Biochemist: The target is a MaoC family dehydratase N-terminal domain-containing protein from Nocardioides.

Target sequence: MSEHQASGPMGLYYEEFEIGWSMRTAGRTVRDYDVSTFVALAGFVEPLFLDERQANLGGDGRRVVPGALTFSLAEGLVMQTNTLHHTAVAFLGADVEVLAPVFVGDSIEVQVEVVDRRLTSKGDRGLVRTENRVVRDGEEVLRYRPLRMIRCADGS

Starting minibinder: MFSEEEREKMTPKQRRAYFRFNLAQQILRVALRRSGDGKSKEEVARAAKELQEALEALQEALS

Co-folded model of the target and the binder:
Amino acid sequence: MSEHQASGPMGLYYEEFEIGWSMRTAGRTVRDYDVSTFVALAGFVEPLFLDERQANLGGDGRRVVPGALTFSLAEGLVMQTNTLHHTAVAFLGADVEVLAPVFVGDSIEVQVEVVDRRLTSKGDRGLVRTENRVVRDGEEVLRYRPLRMIRCADGS
Amino acid sequence: MFSEEEREKMTPKQRRAYFRFNLAQQILRVALRRSGDGKSKEEVARAAKELQEALEALQEALS
Repeated sequence: MSEHQASGPMGLYYEEFEIGWSMRTAGRTVRDYDVSTFVALAGFVEPLFLDERQANLGGDGRRVVPGALTFSLAEGLVMQTNTLHHTAVAFLGADVEVLAPVFVGDSIEVQVEVVDRRLTSKGDRGLVRTENRVVRDGEEVLRYRPLRMIRCADGS
Repeated sequence: MFSEEEREKMTPKQRRAYFRFNLAQQILRVALRRSGDGKSKEEVARAAKELQEALEALQEALS
């Protein structure tokens, strides 16, 4: 028996991801150490992220947050909702559009809406596409449309 | 709270409503932990409103 499945609620199955269903995440603030950790972890040692060029982007001296980090933090916020807990099988891809710069000190949340879905030929799993909008103070700063493989309720 | 057995018997609509309610509780708890001097007061208000709406939706789905 899998103890990890018994220790918490399952996330949503394919059947619950009806087109038009939506949610939002809790918010979080982007901290300086988030950027430093990401740059070091991911090897983002580019002048833009090591150079204090935030003045050219309107950040009022604040460090710019890499778009890839904003995307990664957004995915973390989505994971923390438990929507995908034990029910997501694979992340299959996403289009990511950076719409505005994000700076250290900004708070973000993610608004998620199901925009498409279909069952696989086996019928034990389905593909779910959401539109995920990363929002800072009501302004959309990044948008992505992940495609995920999700278990069906009756699929193993 | 609903038992594990009760949750397994929910329809998809009921499961979405129940999940929304649990998520609203989590968001409020996070907002309250971040609350201090007003930086988070607007988020606490938004989270509390969502929790109320989520509860109403759950009650409707169970009726």

How does the binder sit?

Structural biologist: All structures and outcomes here are computed, so they are plausible but untested. The binder's second helix makes most contacts. Its R15 and R16 pair with target E16 and E18, while F19, L23 and I27 lie along target L12, T81 and A26. On its third helix, E43 and R46 pair with target R24 and E109.

Biochemist: What do L23->N and Q26->H do in the second helix?

Structural biologist: Computed binding goes up, making this the best design so far. Leucine rested against target M23 and T81; asparagine keeps T81 and hydrogen-bonds to the backbone of target R24. Histidine gives up glutamine's bond to the target Q80 backbone, and binder E43 loses its salt bridge. The new hydrogen bond may outweigh those losses, though neither substitution appears alone.

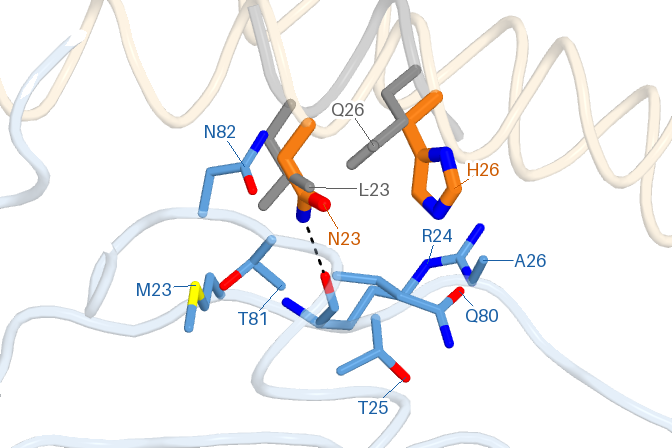
L23->N and Q26->H near target M23, R24, Q80 and T81, with old side chains gray, new ones orange and target residues blue. Only one of the repeated predictions is pictured each time, with dashes for its possible hydrogen bonds; the text follows the consensus of the predictions, so the two can differ.

Biochemist: Building on that, what about E4->R in the first helix?

Structural biologist: It is a far poorer predicted binder, with no reliable placement on the target. Glutamate only grazed target Q5 and A6, so the contacts don't explain this.

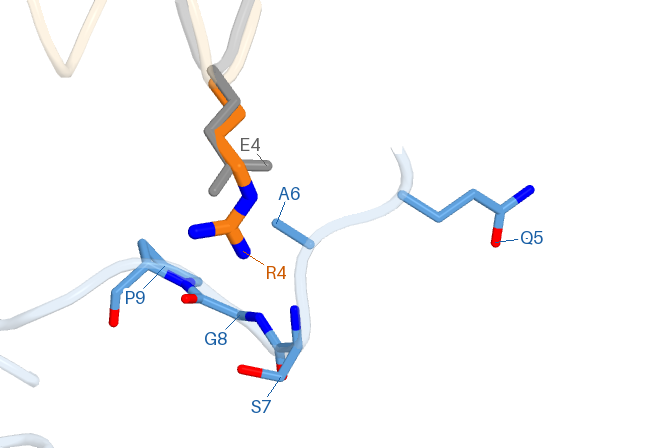
E4->R laid onto the earlier pose, near target Q5 and A6.

Biochemist: And E43->A in the third helix?

Structural biologist: Computed binding drops sharply, and the pose becomes uncertain. E43 has no consistent target contact in the best design so far. Its earlier pairing with target R24 hints that the charge still matters.

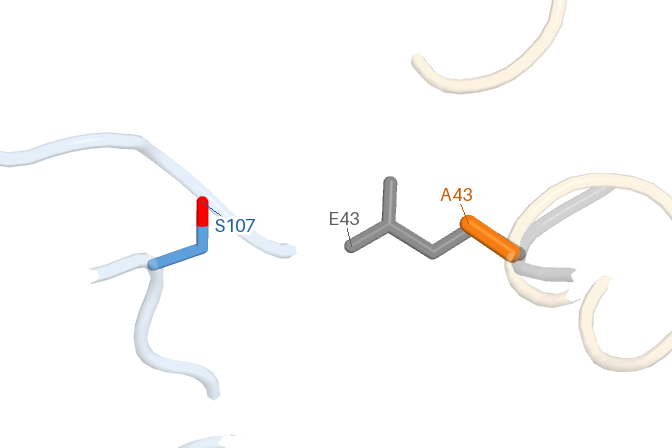
E43->A laid onto the earlier pose, near target S107.

Biochemist: How does loop substitution K39->N fare with R46->K?

Structural biologist: The candidate is a poorer predicted binder. Position 39 loses its salt bridge to target D137. Lysine at 46 loses arginine's bridge to target E109 and lies against the similarly charged target R24. Either loss could be responsible.

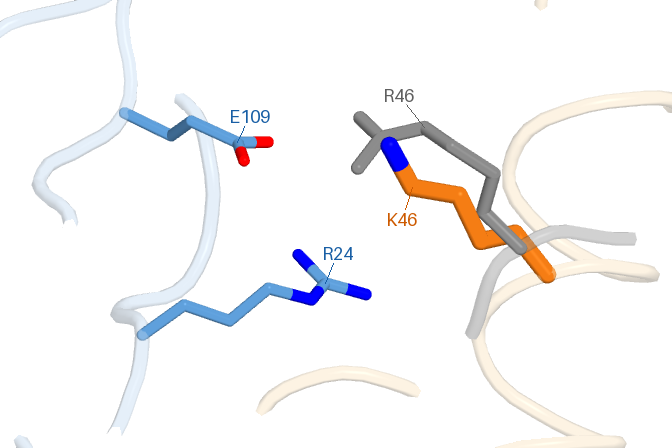
R46->K beside target R24 and E109.

Biochemist: What about I27->V with R34->Q, along the second helix?

Structural biologist: Computed binding stays about level, and neither is kept. The smaller valine retains target A26 but leaves R24 and T25, while glutamine forfeits arginine's hydrogen bonds to target T29 and S107. Perhaps gains elsewhere compensate: binder N23 reaches target M23, and binder E43 pairs with R24 again.

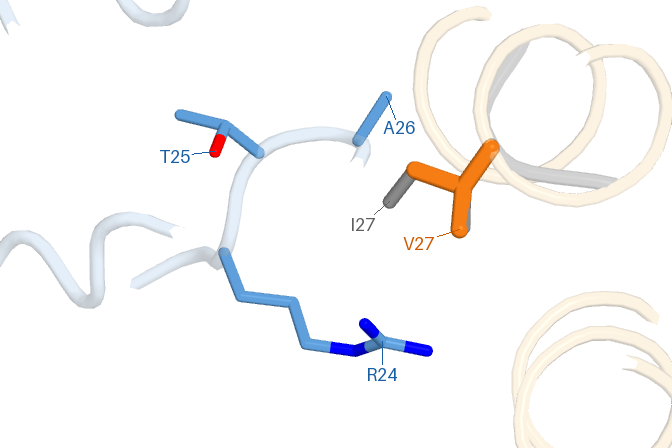
I27->V beside target R24, T25 and A26.

Biochemist: And P12->G with F19->Y, earlier in that helix?

Structural biologist: Computed binding falls steeply, leaving no dependable pose. Proline sat against target E16, and phenylalanine against target G11, L12, N82 and T83. Glycine may loosen the helix, or tyrosine's hydroxyl may crowd that patch.

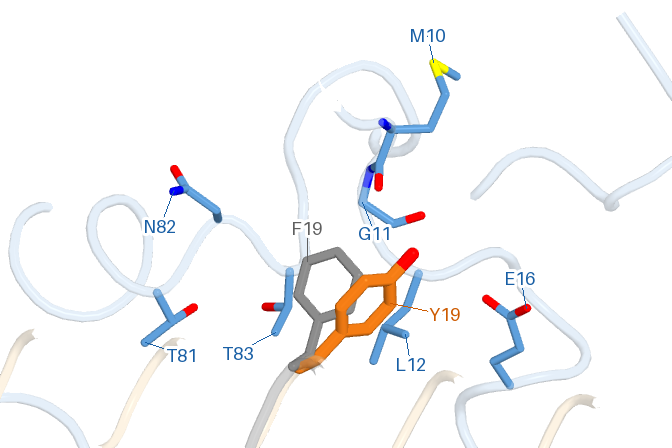
F19->Y laid onto the earlier pose, near target G11, L12, N82 and T83.

Biochemist: What if R46->K comes with E4->V?

Structural biologist: That makes a poorer predicted binder. Valine loses glutamate's faint contacts. Lysine keeps the salt bridge to target E109 this time, but again lies against target R24. Both lysine candidates suggest arginine suits this spot better, although neither isolates it.

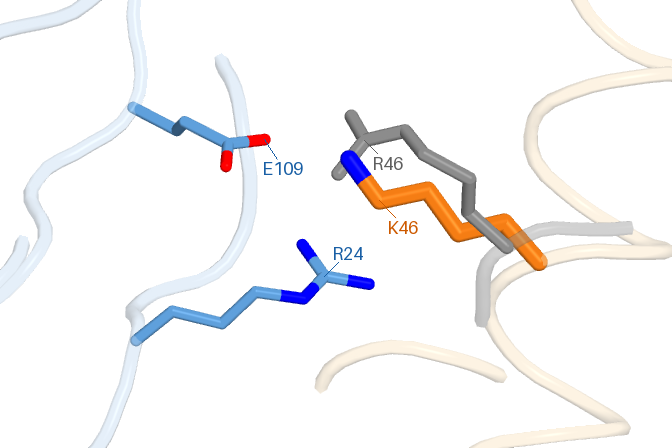
R46->K near target R24 and E109.

Biochemist: How about R16->M and F19->L in the second helix?

Structural biologist: Computed binding goes down. Methionine keeps contact with target E16 and W21, but cannot make arginine's salt bridge to E18 or its hydrogen bond to the E16 backbone. Leucine trades target N82 and T83 for P9, which binder Y18 also reaches. The lost polar bonds are a plausible, unproven cause.

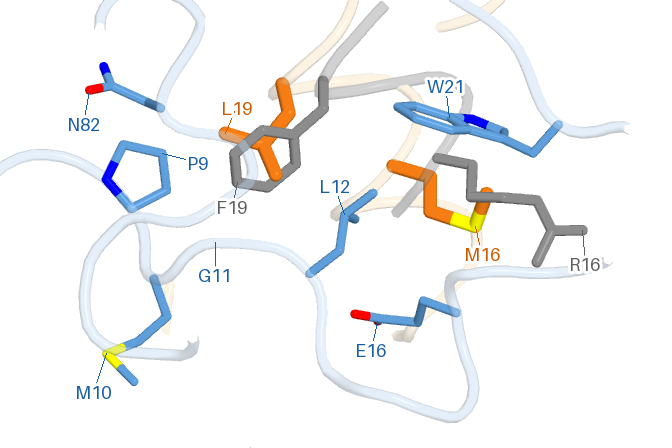
R16->M and F19->L near target P9, L12, E16 and W21.

Biochemist: What happens with I27->Y and A47->Q, on neighboring helices?

Structural biologist: The candidate is a much poorer predicted binder and finds no convincing pose. Isoleucine lay along target R24, T25 and A26, and alanine just brushed R24. Both replacements are larger, so either might crowd that stretch.

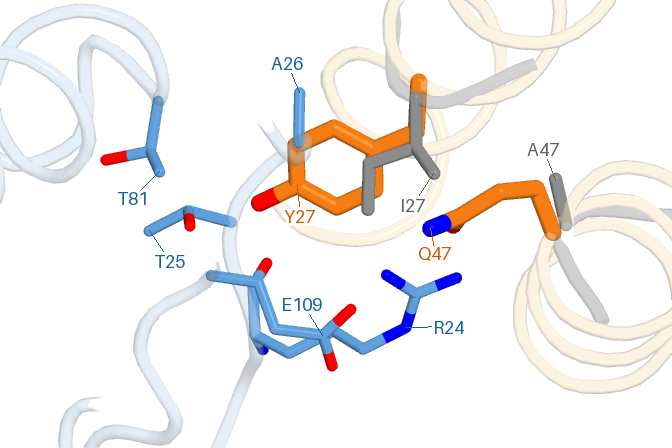
I27->Y and A47->Q laid onto the earlier pose, near target R24, T25, A26 and E109.

Biochemist: And R7->Q in the first helix?

Structural biologist: Computed binding goes up, and it joins N23 and H26 in the best design so far. Both side chains only skim target P9, so the contacts leave the gain unexplained.

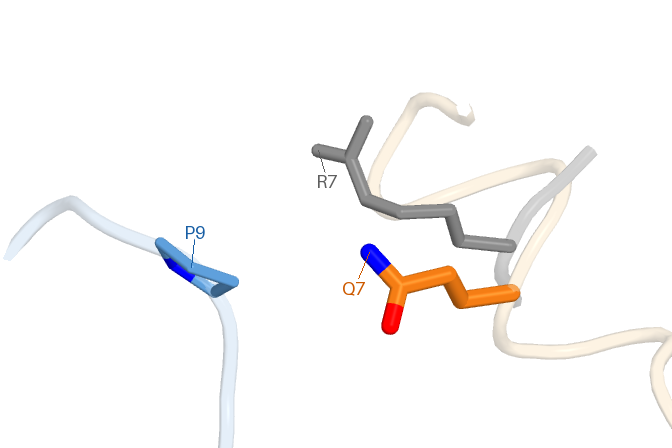
R7->Q beside target P9.

Biochemist: What does R15->F do in the second helix?

Structural biologist: Computed binding goes down heavily, and the placement becomes unreliable. Arginine hydrogen-bonded to the backbone of target M10 and G11 and formed a salt bridge with E16. A phenyl ring can do neither, which probably removes an anchor.

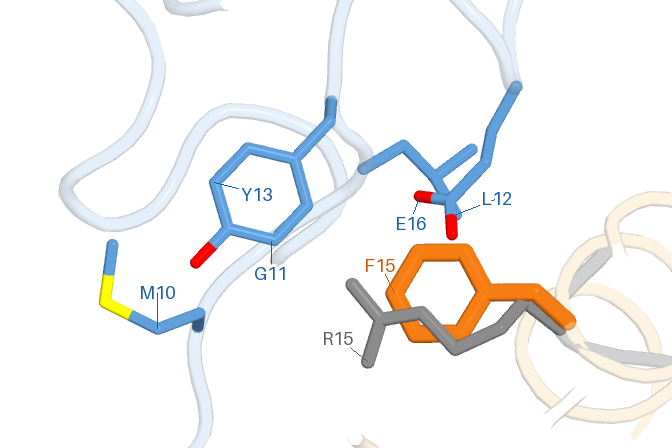
R15->F laid onto the earlier pose, near target M10, G11 and E16.

Biochemist: How about R46->Q with A47->Y in the third helix?

Structural biologist: Together they give a far poorer predicted binder. Glutamine loses the salt bridge to target E109. The bulky tyrosine hydrogen-bonds to E109 and leans on target R24, which now pairs with binder E50. However, binder R34 loses target G27, R28 and T29, suggesting the binder shifts to make room.

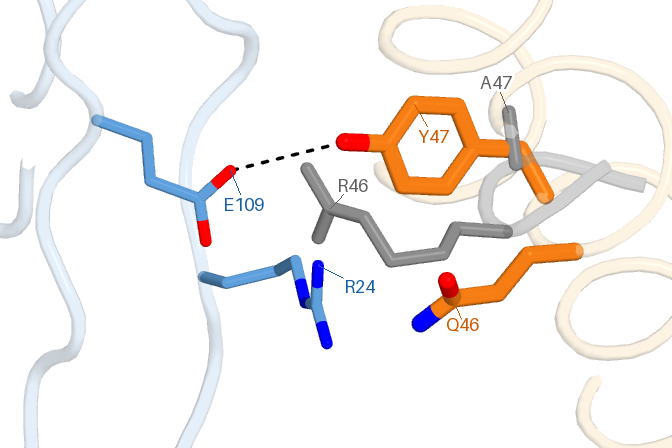
R46->Q and A47->Y beside target R24 and E109.

Biochemist: And R16->Y, back in the second helix?

Structural biologist: Computed binding plunges, with no trustworthy pose. Arginine lay against target W21 while bonding to E18 and the E16 backbone. Tyrosine, like methionine, lacks the positive charge this acidic patch seems to favor.

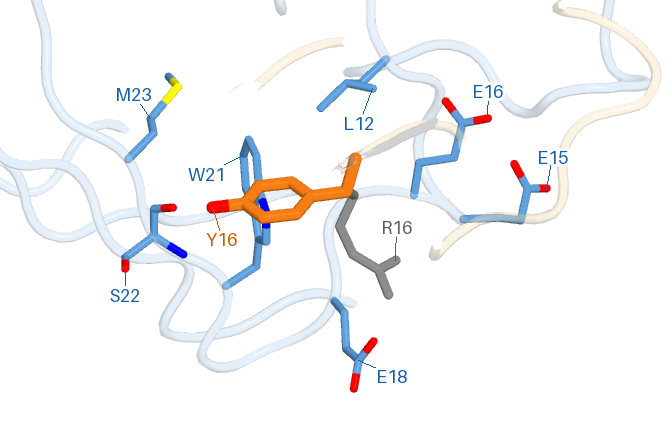
R16->Y laid onto the earlier pose, near target E16, E18 and W21.

Biochemist: What about K41->R in the third helix?

Structural biologist: Computed binding is essentially unchanged, so lysine stays. The charge is preserved, and neither side chain consistently touches the target.

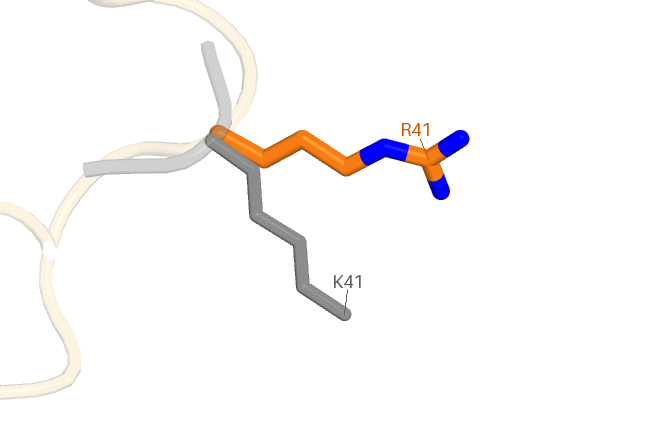
K41->R, with no target residue close enough to draw.

Biochemist: How does F19->I fare in the second helix?

Structural biologist: It is a better predicted binder and becomes the best design so far. Isoleucine keeps phenylalanine's contacts with target L12 and T83, leaves G11 and N82, and adds P9. Binder R15, R16 and Y18 gain contacts with target M10, L12 and P9, respectively. The more compact side chain may let the helix settle closer.

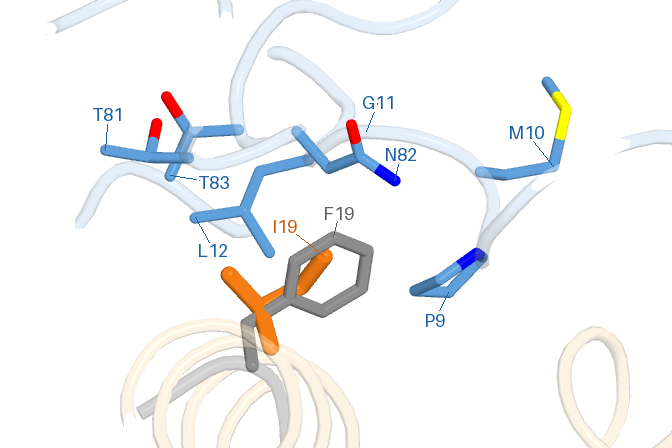
F19->I near target P9, L12, N82 and T83.

Biochemist: From there, what about I19->V with N22->E?

Structural biologist: Computed binding goes down a long way. Valine touches the same target residues as isoleucine, and glutamate meets target P9 as asparagine did. Binder E43 loses the bridge to target R24 that it has regained by now. Looser packing or the added charge could contribute, but the contacts don't account for so large a fall.

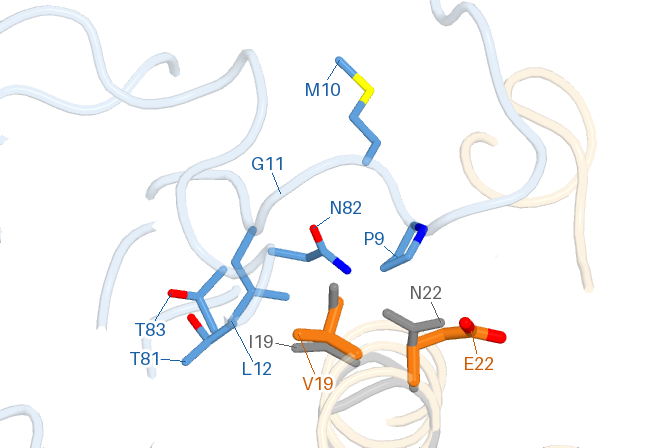
I19->V and N22->E near target P9, L12 and T83.

Biochemist: And A47->P in the third helix?

Structural biologist: This is a much poorer predicted binder, without a credible pose. Alanine only grazed target R24, but proline lacks the backbone hydrogen a helix needs and probably distorts the segment carrying binder E43 and R46.

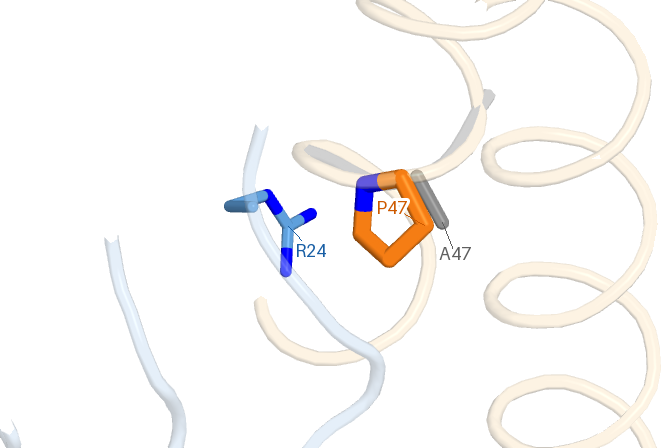
A47->P laid onto the earlier pose, near target R24.

Biochemist: What comes of R15->D with R34->T in the second helix?

Structural biologist: Computed binding drops severely, and the pose is again uncertain. Aspartate would bring negative charge toward target E16 and forfeit arginine's bonds to the M10 and G11 backbone. Threonine is probably too short to reach target G27, T29 and S107 as arginine did. The earlier substitutions make position 15 the likelier cause, though this pair cannot settle it.

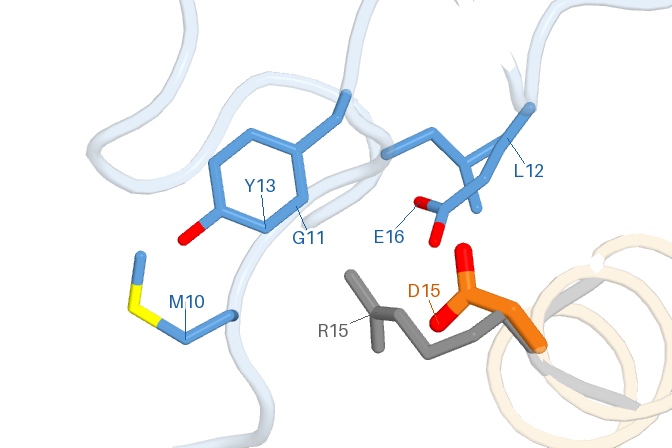
R15->D laid onto the earlier pose, near target M10, G11 and E16.

Biochemist: Which design is best overall?

Structural biologist: The one carrying R7->Q, F19->I, L23->N and Q26->H. It is a far better predicted binder than the start, and its modelled interface is well defined.

Final sequence: MFSEEEQEKMTPKQRRAYIRFNNAQHILRVALRRSGDGKSKEEVARAAKELQEALEALQEALS

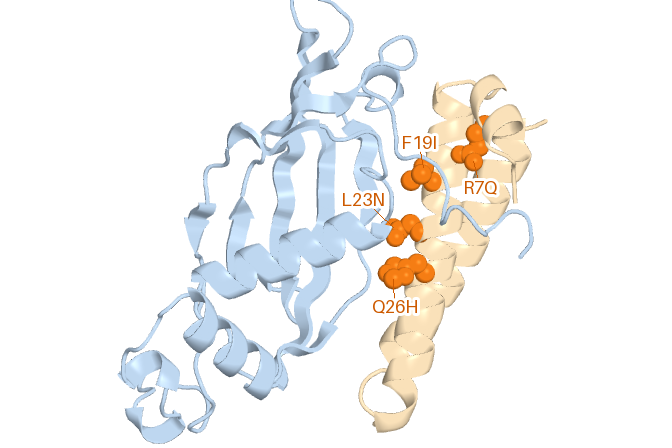
The final complex, with the target pale blue, the binder pale orange and side chains that differ from the start as orange spheres.

Biochemist: So what does this target want from a binder?

Structural biologist: The predictions favor arginines at binder positions 15 and 16, pairing with target E16 and E18 and bonding to nearby backbone. Position 19 does best with hydrophobic isoleucine against target P9, L12 and T83. Binder N23, together with H26, suits the area around target T81 and the R24 backbone, and glutamine beats arginine at 7 for unclear reasons.

Binder I27 and R34 cover the target strand region from R24 to T29, though replacing them with valine and glutamine together is tolerated. On the third helix, the predictions favor E43 and R46 opposite target R24 and E109, with a small alanine at 47. They disfavor aromatic rings at 15 or 16, arginine at 4 and proline at 47, and, on evidence from paired substitutions only, bulkier side chains at 27 or 47.